Scientist: The target is a bacterial DUF4314 domain-containing protein: MRNFPSKEVVERLRKMYPEGARIELVSMNDPYTKLIPGDLGTVEFVDAIGTIHVSWDCGSCLGVAYGEDVIRKI

The starting binder is a nanobody: EVQLVESGGGLVQAGGSLRLSCAASGFTVSSSYMGWYRQAPGKQRVVVASIYGEDLADYPDSVKGRFTISRDNAKNTVYLQMNSLKPEDTAVYYCAKMSPKRPYNEHWGQGTQVTVSS

The predicted pose of the binder on its target:
Amino acid sequence: MRNFPSKEVVERLRKMYPEGARIELVSMNDPYTKLIPGDLGTVEFVDAIGTIHVSWDCGSCLGVAYGEDVIRKI
Amino acid sequence: EVQLVESGGGLVQAGGSLRLSCAASGFTVSSSYMGWYRQAPGKQRVVVASIYGEDLADYPDSVKGRFTISRDNAKNTVYLQMNSLKPEDTAVYYCAKMSPKRPYNEHWGQGTQVTVSS
Repeated sequence: MRNFPSKEVVERLRKMYPEGARIELVSMNDPYTKLIPGDLGTVEFVDAIGTIHVSWDCGSCLGVAYGEDVIRKI
Repeated sequence: EVQLVESGGGLVQAGGSLRLSCAASGFTVSSSYMGWYRQAPGKQRVVVASIYGEDLADYPDSVKGRFTISRDNAKNTVYLQMNSLKPEDTAVYYCAKMSPKRPYNEHWGQGTQVTVSS
């Protein structure tokens, strides 16, 4: 698994971002996204390659890439 | 060029099972990051299963133990086996190809309706 977080990191992410957690986008290093800092969302789950799947309030399903994007719990 | 066609939806009684299929063309599912999403009436589209490469499958708690994502590489097809169905599973189900470098949904199918009655 190139460039993906370890199983241990994924388990830590699952504990930090449990299903239903409310989060705010701090930054996203993706030129194709229409999300902006301050956008709010709800965590669906963290998958085995470390993607944090989010249902954003604006309607986006864009996932959060651990180590690239920054979110915070609110 | 990339196309995803979902099938296998229908009406089923609570406690029943369905297997959804997602026939892919224009790319190889065996080396791809694939997912199943659903959109219930009045709700936004949400993820219910993801799979990357050989065996990295995962699910939200609401469907874990009931839903299984899998693939048939010879048919270039992704499946969602849905067991112990509940009325709250009623939704349009979509197959998606995602980018593992930037986890956004690059391509969607047109969806297949699943209706679970009591």

How does it sit?

Colleague: All structures and binding effects here are computed rather than measured. Numbering is sequential along each chain, not by an antibody scheme. The binder's CDR1 and CDR2 loops and framework cover the target's strands from Glu44 to His53, while CDR3 reaches target loops bearing Asp30 and Asp69. Substituted residues are always the binder's, and their contact partners the target's.

Scientist: Take Tyr33→Val with Arg102→Leu. Tyr33 hydrogen-bonds to Asp47, Thr51 and His53 and rests against Ile49; Arg102 forms salt bridges with Asp30 and Asp69. Does this design bind more tightly than the start?

Colleague: No, far less tightly, by prediction. Neither hydrophobic side chain can make those polar bonds, which probably explains the loss, and the pose shifts.

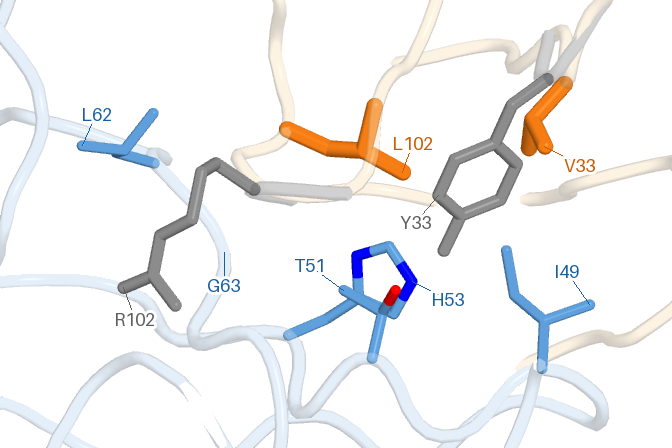
Tyr33→Val and Arg102→Leu near target Ile49, His53 and Leu62, with the old binder overlaid on the new pose, old side chains gray, new ones orange and target residues blue. In every panel, a dashed line is a polar contact in that particular model; a bond that most other predictions lack is treated as absent in the text.

Scientist: Tyr33→Arg replaces the same tyrosine, and Tyr59→His one that grazes Phe45. Does the binder attach better?

Colleague: No, it is predicted to attach far less well. Arg33 pairs with Asp47 and bonds to Thr51 but misses His53, while His59 still grazes Phe45. A salt bridge apparently cannot replace tyrosine's fit.

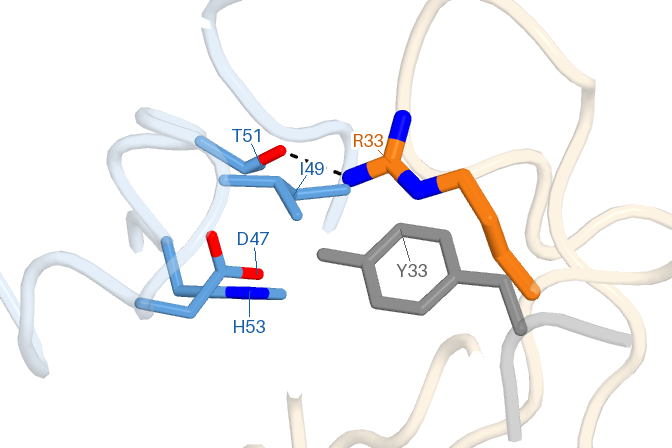
Tyr33→Arg with target Asp47, Thr51 and His53.

Scientist: At those same positions, are Tyr33→Leu and Tyr59→Phe likely to hurt the interaction?

Colleague: Yes, they are expected to hurt it. Phe59 stays marginal, and Leu33 keeps Ile49 but loses the hydrogen bonds, suggesting that hydrophobic contact alone is insufficient.

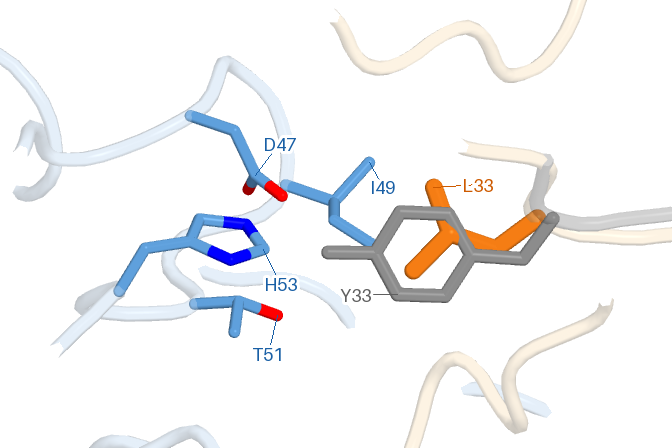
Tyr33→Leu with target Asp47, Ile49 and His53.

Scientist: Consider Tyr52→Ser with Pro103→Leu. Tyr52 lies against Phe4 and Ile49, and Pro103 against Thr51, Gly63 and Ala65. Which way does binding move?

Colleague: Predicted binding stays about level. Ser52 only brushes Ile49, while Leu103 keeps a backbone bond to Gly63 and reaches Arg2. Losses and gains may cancel. The starting design remains the base.

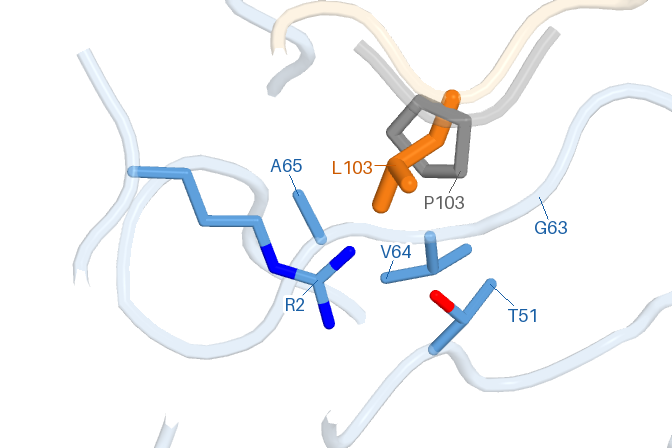
Pro103→Leu with target Arg2, Gly63 and Ala65.

Scientist: Now Tyr52→Phe comes with Asp58→Arg. Asp58 forms a salt bridge with Arg14 and bonds to Ala48's backbone. Is binding tighter?

Colleague: No, it is modelled as weaker. Phe52 keeps tyrosine's partners, but Arg58 puts a positive charge beside Arg14, and the pose shifts. Repulsion is a likely cause.

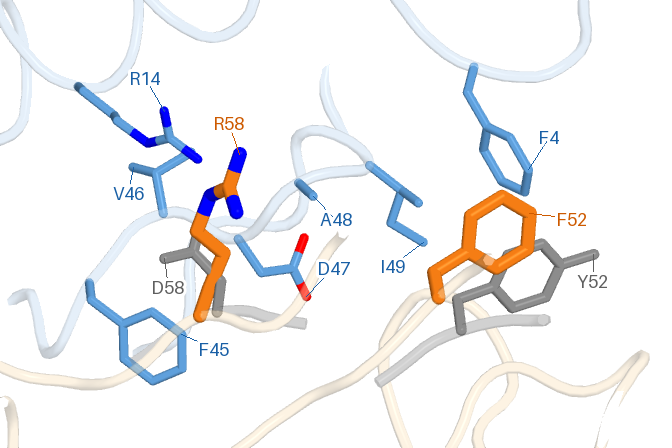
Asp58→Arg and Tyr52→Phe with target Phe4, Arg14 and Ile49.

Scientist: Leu56 touches Ala48 and Ile49, and Tyr104 touches Leu62. After Leu56→Arg and Tyr104→Arg, does the binder attach better?

Colleague: No, about as before in the predictions, so neither is kept. Arg104 adds a salt bridge to Asp30, perhaps offset by Arg56 losing Ile49.

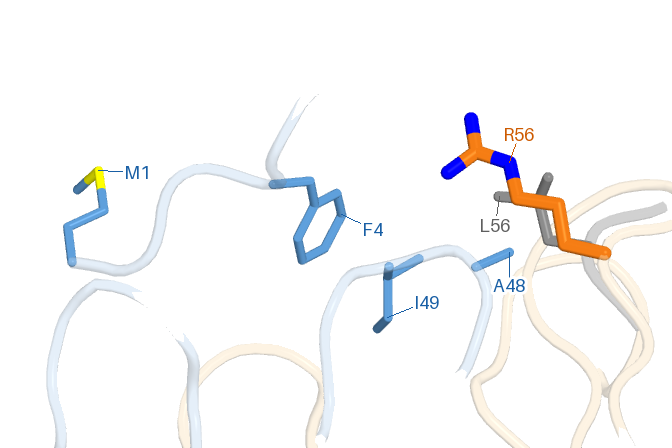
Leu56→Arg with target Ala48 and Ile49.

Scientist: Tyr52→Phe, beside Phe4 and Ile49, is paired with Met98→Leu, where methionine skims His53. Is that likely to hurt?

Colleague: No, it is predicted to help, and this becomes the best design so far. Phe52 keeps both partners, and Leu98 has no steady contact. Dropping the hydroxyl may suit that hydrophobic patch, but the contacts don't explain the gain or assign it to either substitution.

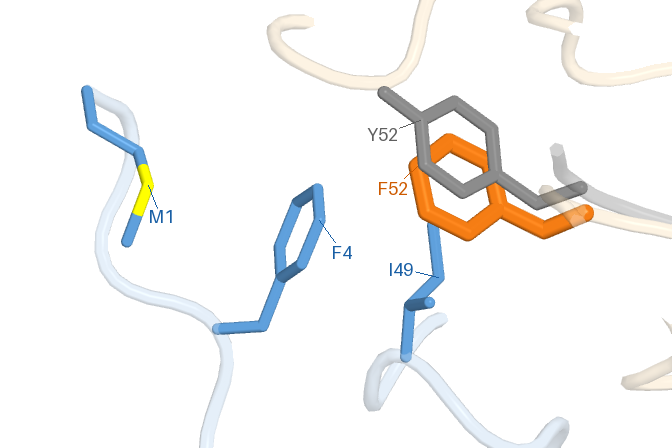
Tyr52→Phe with target Phe4 and Ile49.

Scientist: Building on that, take Ser50→Asn and Arg102→His. Ser50 lightly touches Phe45, Asp47 and His53; Arg102 bridges Asp30 and Asp69. Which direction does binding take?

Colleague: Sharply downward, as computed. Asn50 hydrogen-bonds to Asp47 and His53, and His102 to Asn29 and Asp69. Histidine is mostly neutral, so these bonds probably cannot repay the lost salt bridges.

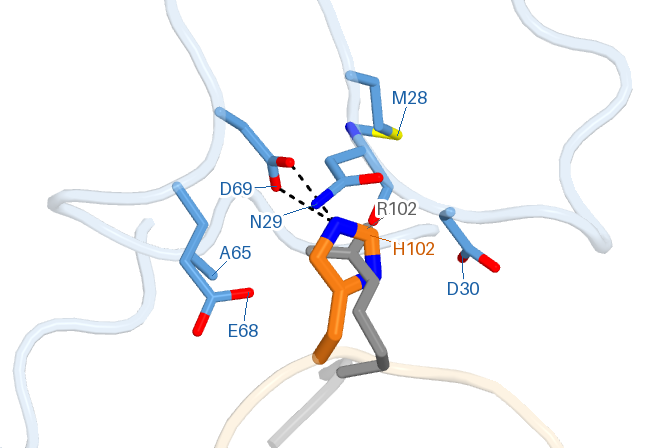
Arg102→His with target Asn29, Asp30 and Asp69.

Scientist: Tyr33→Thr replaces the ring bonded to Asp47, Thr51 and His53, and Leu56→Gln a neighbor of Ala48. Does this bind more tightly than the best design so far?

Colleague: No, predicted binding is far weaker. Gln56 retains Ala48, but Thr33 merely grazes Ile49. Its hydroxyl presumably sits too near the backbone to reach tyrosine's partners.

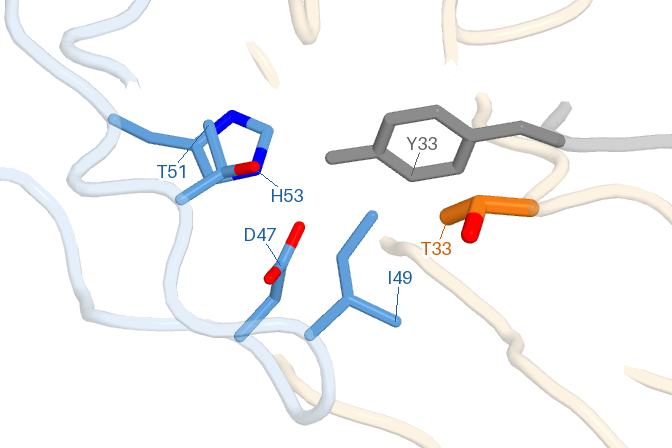
Tyr33→Thr with target Asp47, Thr51 and His53.

Scientist: With Tyr33→Leu at that site and Asp58→Ser opposite Arg14, does the binder attach better?

Colleague: No, it is expected to attach much less well. Ser58 keeps the bond to Ala48's backbone but loses the salt bridge, and Leu33 retains only Ile49. Both polar losses probably contribute.

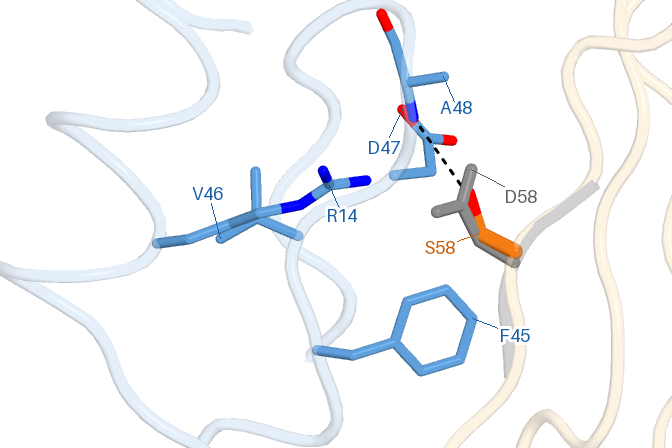
Asp58→Ser with target Arg14 and Ala48.

Scientist: Pro100 touches Phe4 and bonds through its backbone to Arg2; Tyr104 rests on Leu62. Would Pro100→Leu with Tyr104→Arg hurt?

Colleague: No, predicted binding improves, and both carry forward. Leu100 keeps Phe4, while Arg104 keeps Leu62 and adds a salt bridge and backbone bond to Asp30. Positive charge plausibly suits this acidic loop, though Arg104 gives no net gain in its earlier pairing.

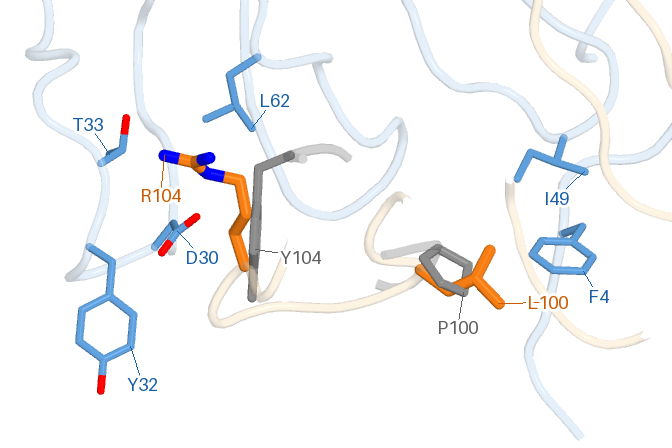
Pro100→Leu and Tyr104→Arg with target Phe4, Asp30 and Leu62, the old binder overlaid on the new pose.

Scientist: Ser50 now bonds to Asp47, and Arg102 touches Asn29 and Asp30 and pairs with Asp69. Where do Ser50→Lys and Arg102→Met send binding?

Colleague: Steeply downward in the predictions. Lys50 pairs with Asp47, but the pose shifts and binder Tyr33 loses its hydrogen bonds. Met102 gives up Asp69. Lysine may be displacing tyrosine from its partners, compounding the lost charge at 102.

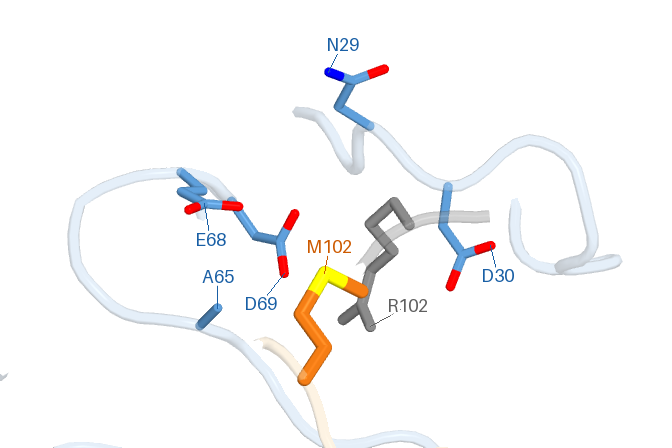
Arg102→Met with target Asp30 and Asp69, the old binder overlaid on the new pose.

Scientist: Phe52→Tyr and Leu100→Gly change two residues lying against Phe4. Does this design bind more tightly?

Colleague: No, far less tightly, as modelled. Tyr52 keeps Phe4 and Ile49, but Gly100 leaves Phe4, and neighboring CDR3 residues lose contacts. Glycine may loosen the loop, though the restored hydroxyl could also matter.

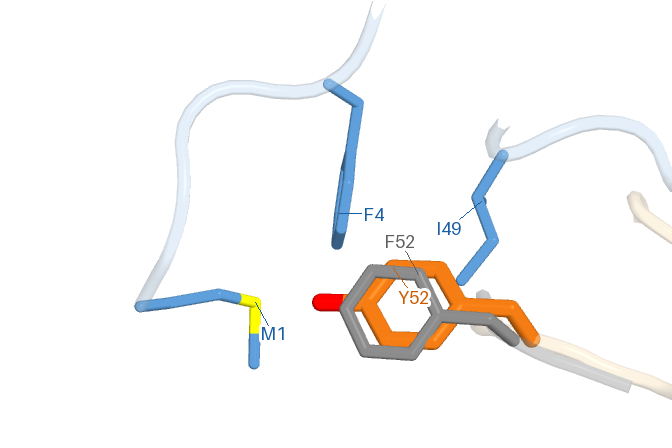
Phe52→Tyr with target Phe4 and Ile49.

Scientist: Ser50→Arg replaces the serine bonded to Asp47, and Phe52→Val the ring against Phe4 and Ile49. Does the binder attach better?

Colleague: No, predicted attachment is far worse. The pose is too uncertain to read contacts from, so crowding at 50 and lost packing at 52 are only guesses.

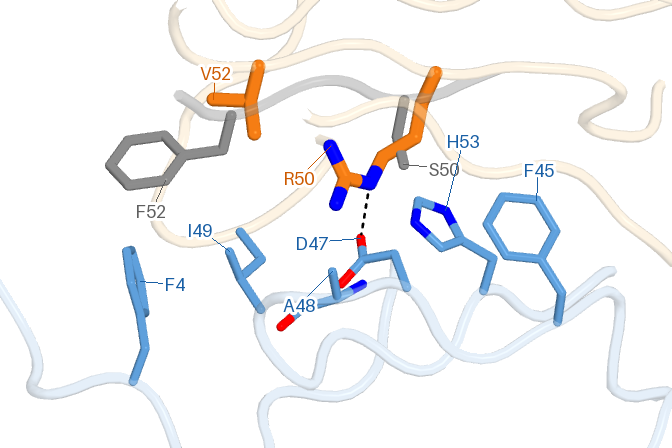
Ser50→Arg and Phe52→Val with target Phe4, Asp47 and Ile49.

Scientist: Lys101 has no stable partner, and Pro103 now lies against Pro31 and Tyr32. Are Lys101→Leu and Pro103→Ala likely to hurt?

Colleague: No, they are expected to help, giving a new best design so far. Leu101 meets Ala65, while Ala103 only brushes Thr51 and His53. Binder Arg102 gains Met28, Leu62 and a backbone bond to Gly63, so the pair may let the loop seat its arginine better.

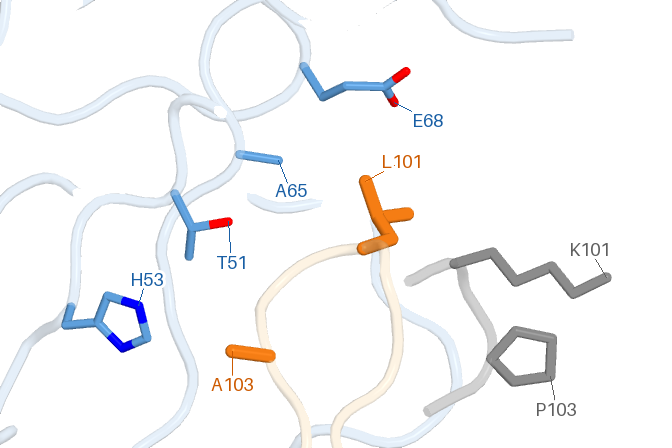
Lys101→Leu and Pro103→Ala with target Thr51, His53 and Ala65, the old binder overlaid on the new pose.

Scientist: In that design, Tyr59 skims Phe45, and Leu100 skims Phe4 and Thr51. Which way do Tyr59→Phe and Leu100→Ile move binding?

Colleague: Downward, by prediction. Ile100 settles against Phe4 and makes a backbone bond to Arg2, but binder Leu101 loses Ala65, and Arg102 loses Met28 and Leu62. Isoleucine's branching near the backbone may reshape the loop.

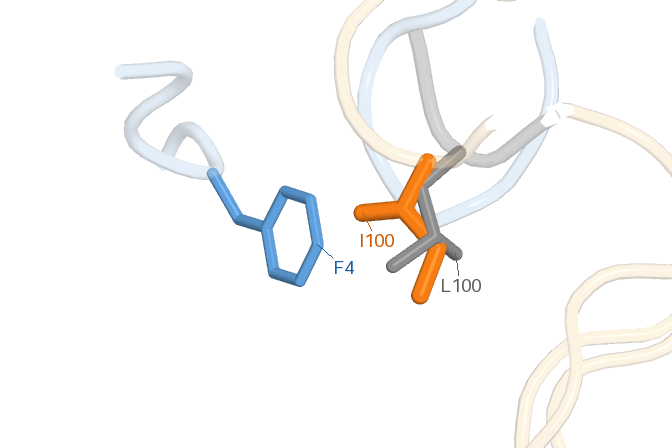
Leu100→Ile with target Phe4.

Scientist: Arg102 bridges Asp30 and Asp69, and Ala103 brushes Thr51 and His53. Do Arg102→Asn and Ala103→Gln give tighter binding?

Colleague: No, computed binding is weaker. Both new side chains make only glancing contacts around Asn29 and Asp30. Asparagine probably lacks the necessary reach and charge.

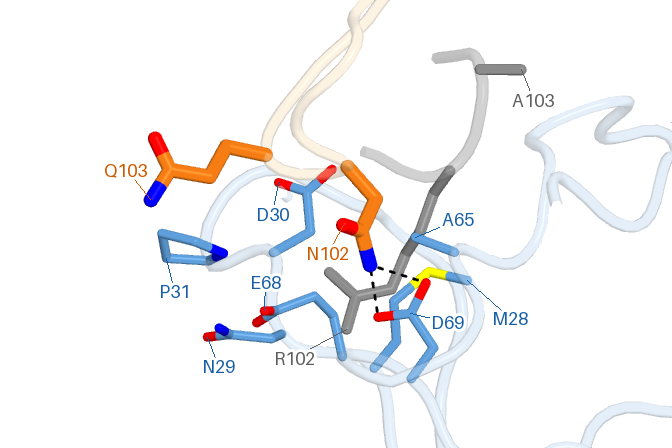
Arg102→Asn and Ala103→Gln with target Asn29, Asp30 and Asp69, the old binder overlaid on the new pose.

Scientist: Which design is best overall?

Colleague: The one carrying Tyr52→Phe, Met98→Leu, Pro100→Leu, Lys101→Leu, Pro103→Ala and Tyr104→Arg. It is predicted to bind far better than the start, with a confidently modelled interface: EVQLVESGGGLVQAGGSLRLSCAASGFTVSSSYMGWYRQAPGKQRVVVASIFGEDLADYPDSVKGRFTISRDNAKNTVYLQMNSLKPEDTAVYYCAKLSLLRARNEHWGQGTQVTVSS

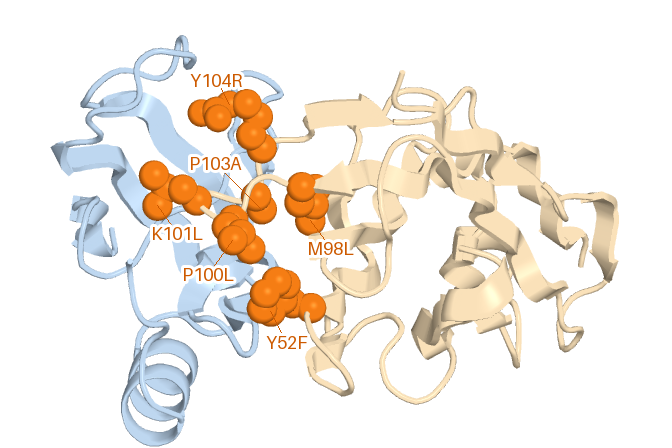
The final complex, with the target pale blue, the binder pale orange and side chains that differ from the start as orange spheres.

Scientist: So what does this target want from a binder?

Colleague: The predictions favor three polar anchors: Tyr33 bonding to target Asp47, Thr51 and His53; Asp58 facing target Arg14; and Arg102 between target Asp30 and Asp69. Around them, they favor Phe52 on the target's Phe4 and Ile49 patch, Arg104 beside target Asp30, leucines at 98, 100 and 101, and alanine at 103.

They disfavor replacing Tyr33, removing or reversing the charge at 58, neutral residues at 102, larger side chains at 50, and glycine or isoleucine at 100. Because the substitutions come in pairs, each preference is an inference, best supported at 33 and 102, where every design with a replacement fares worse.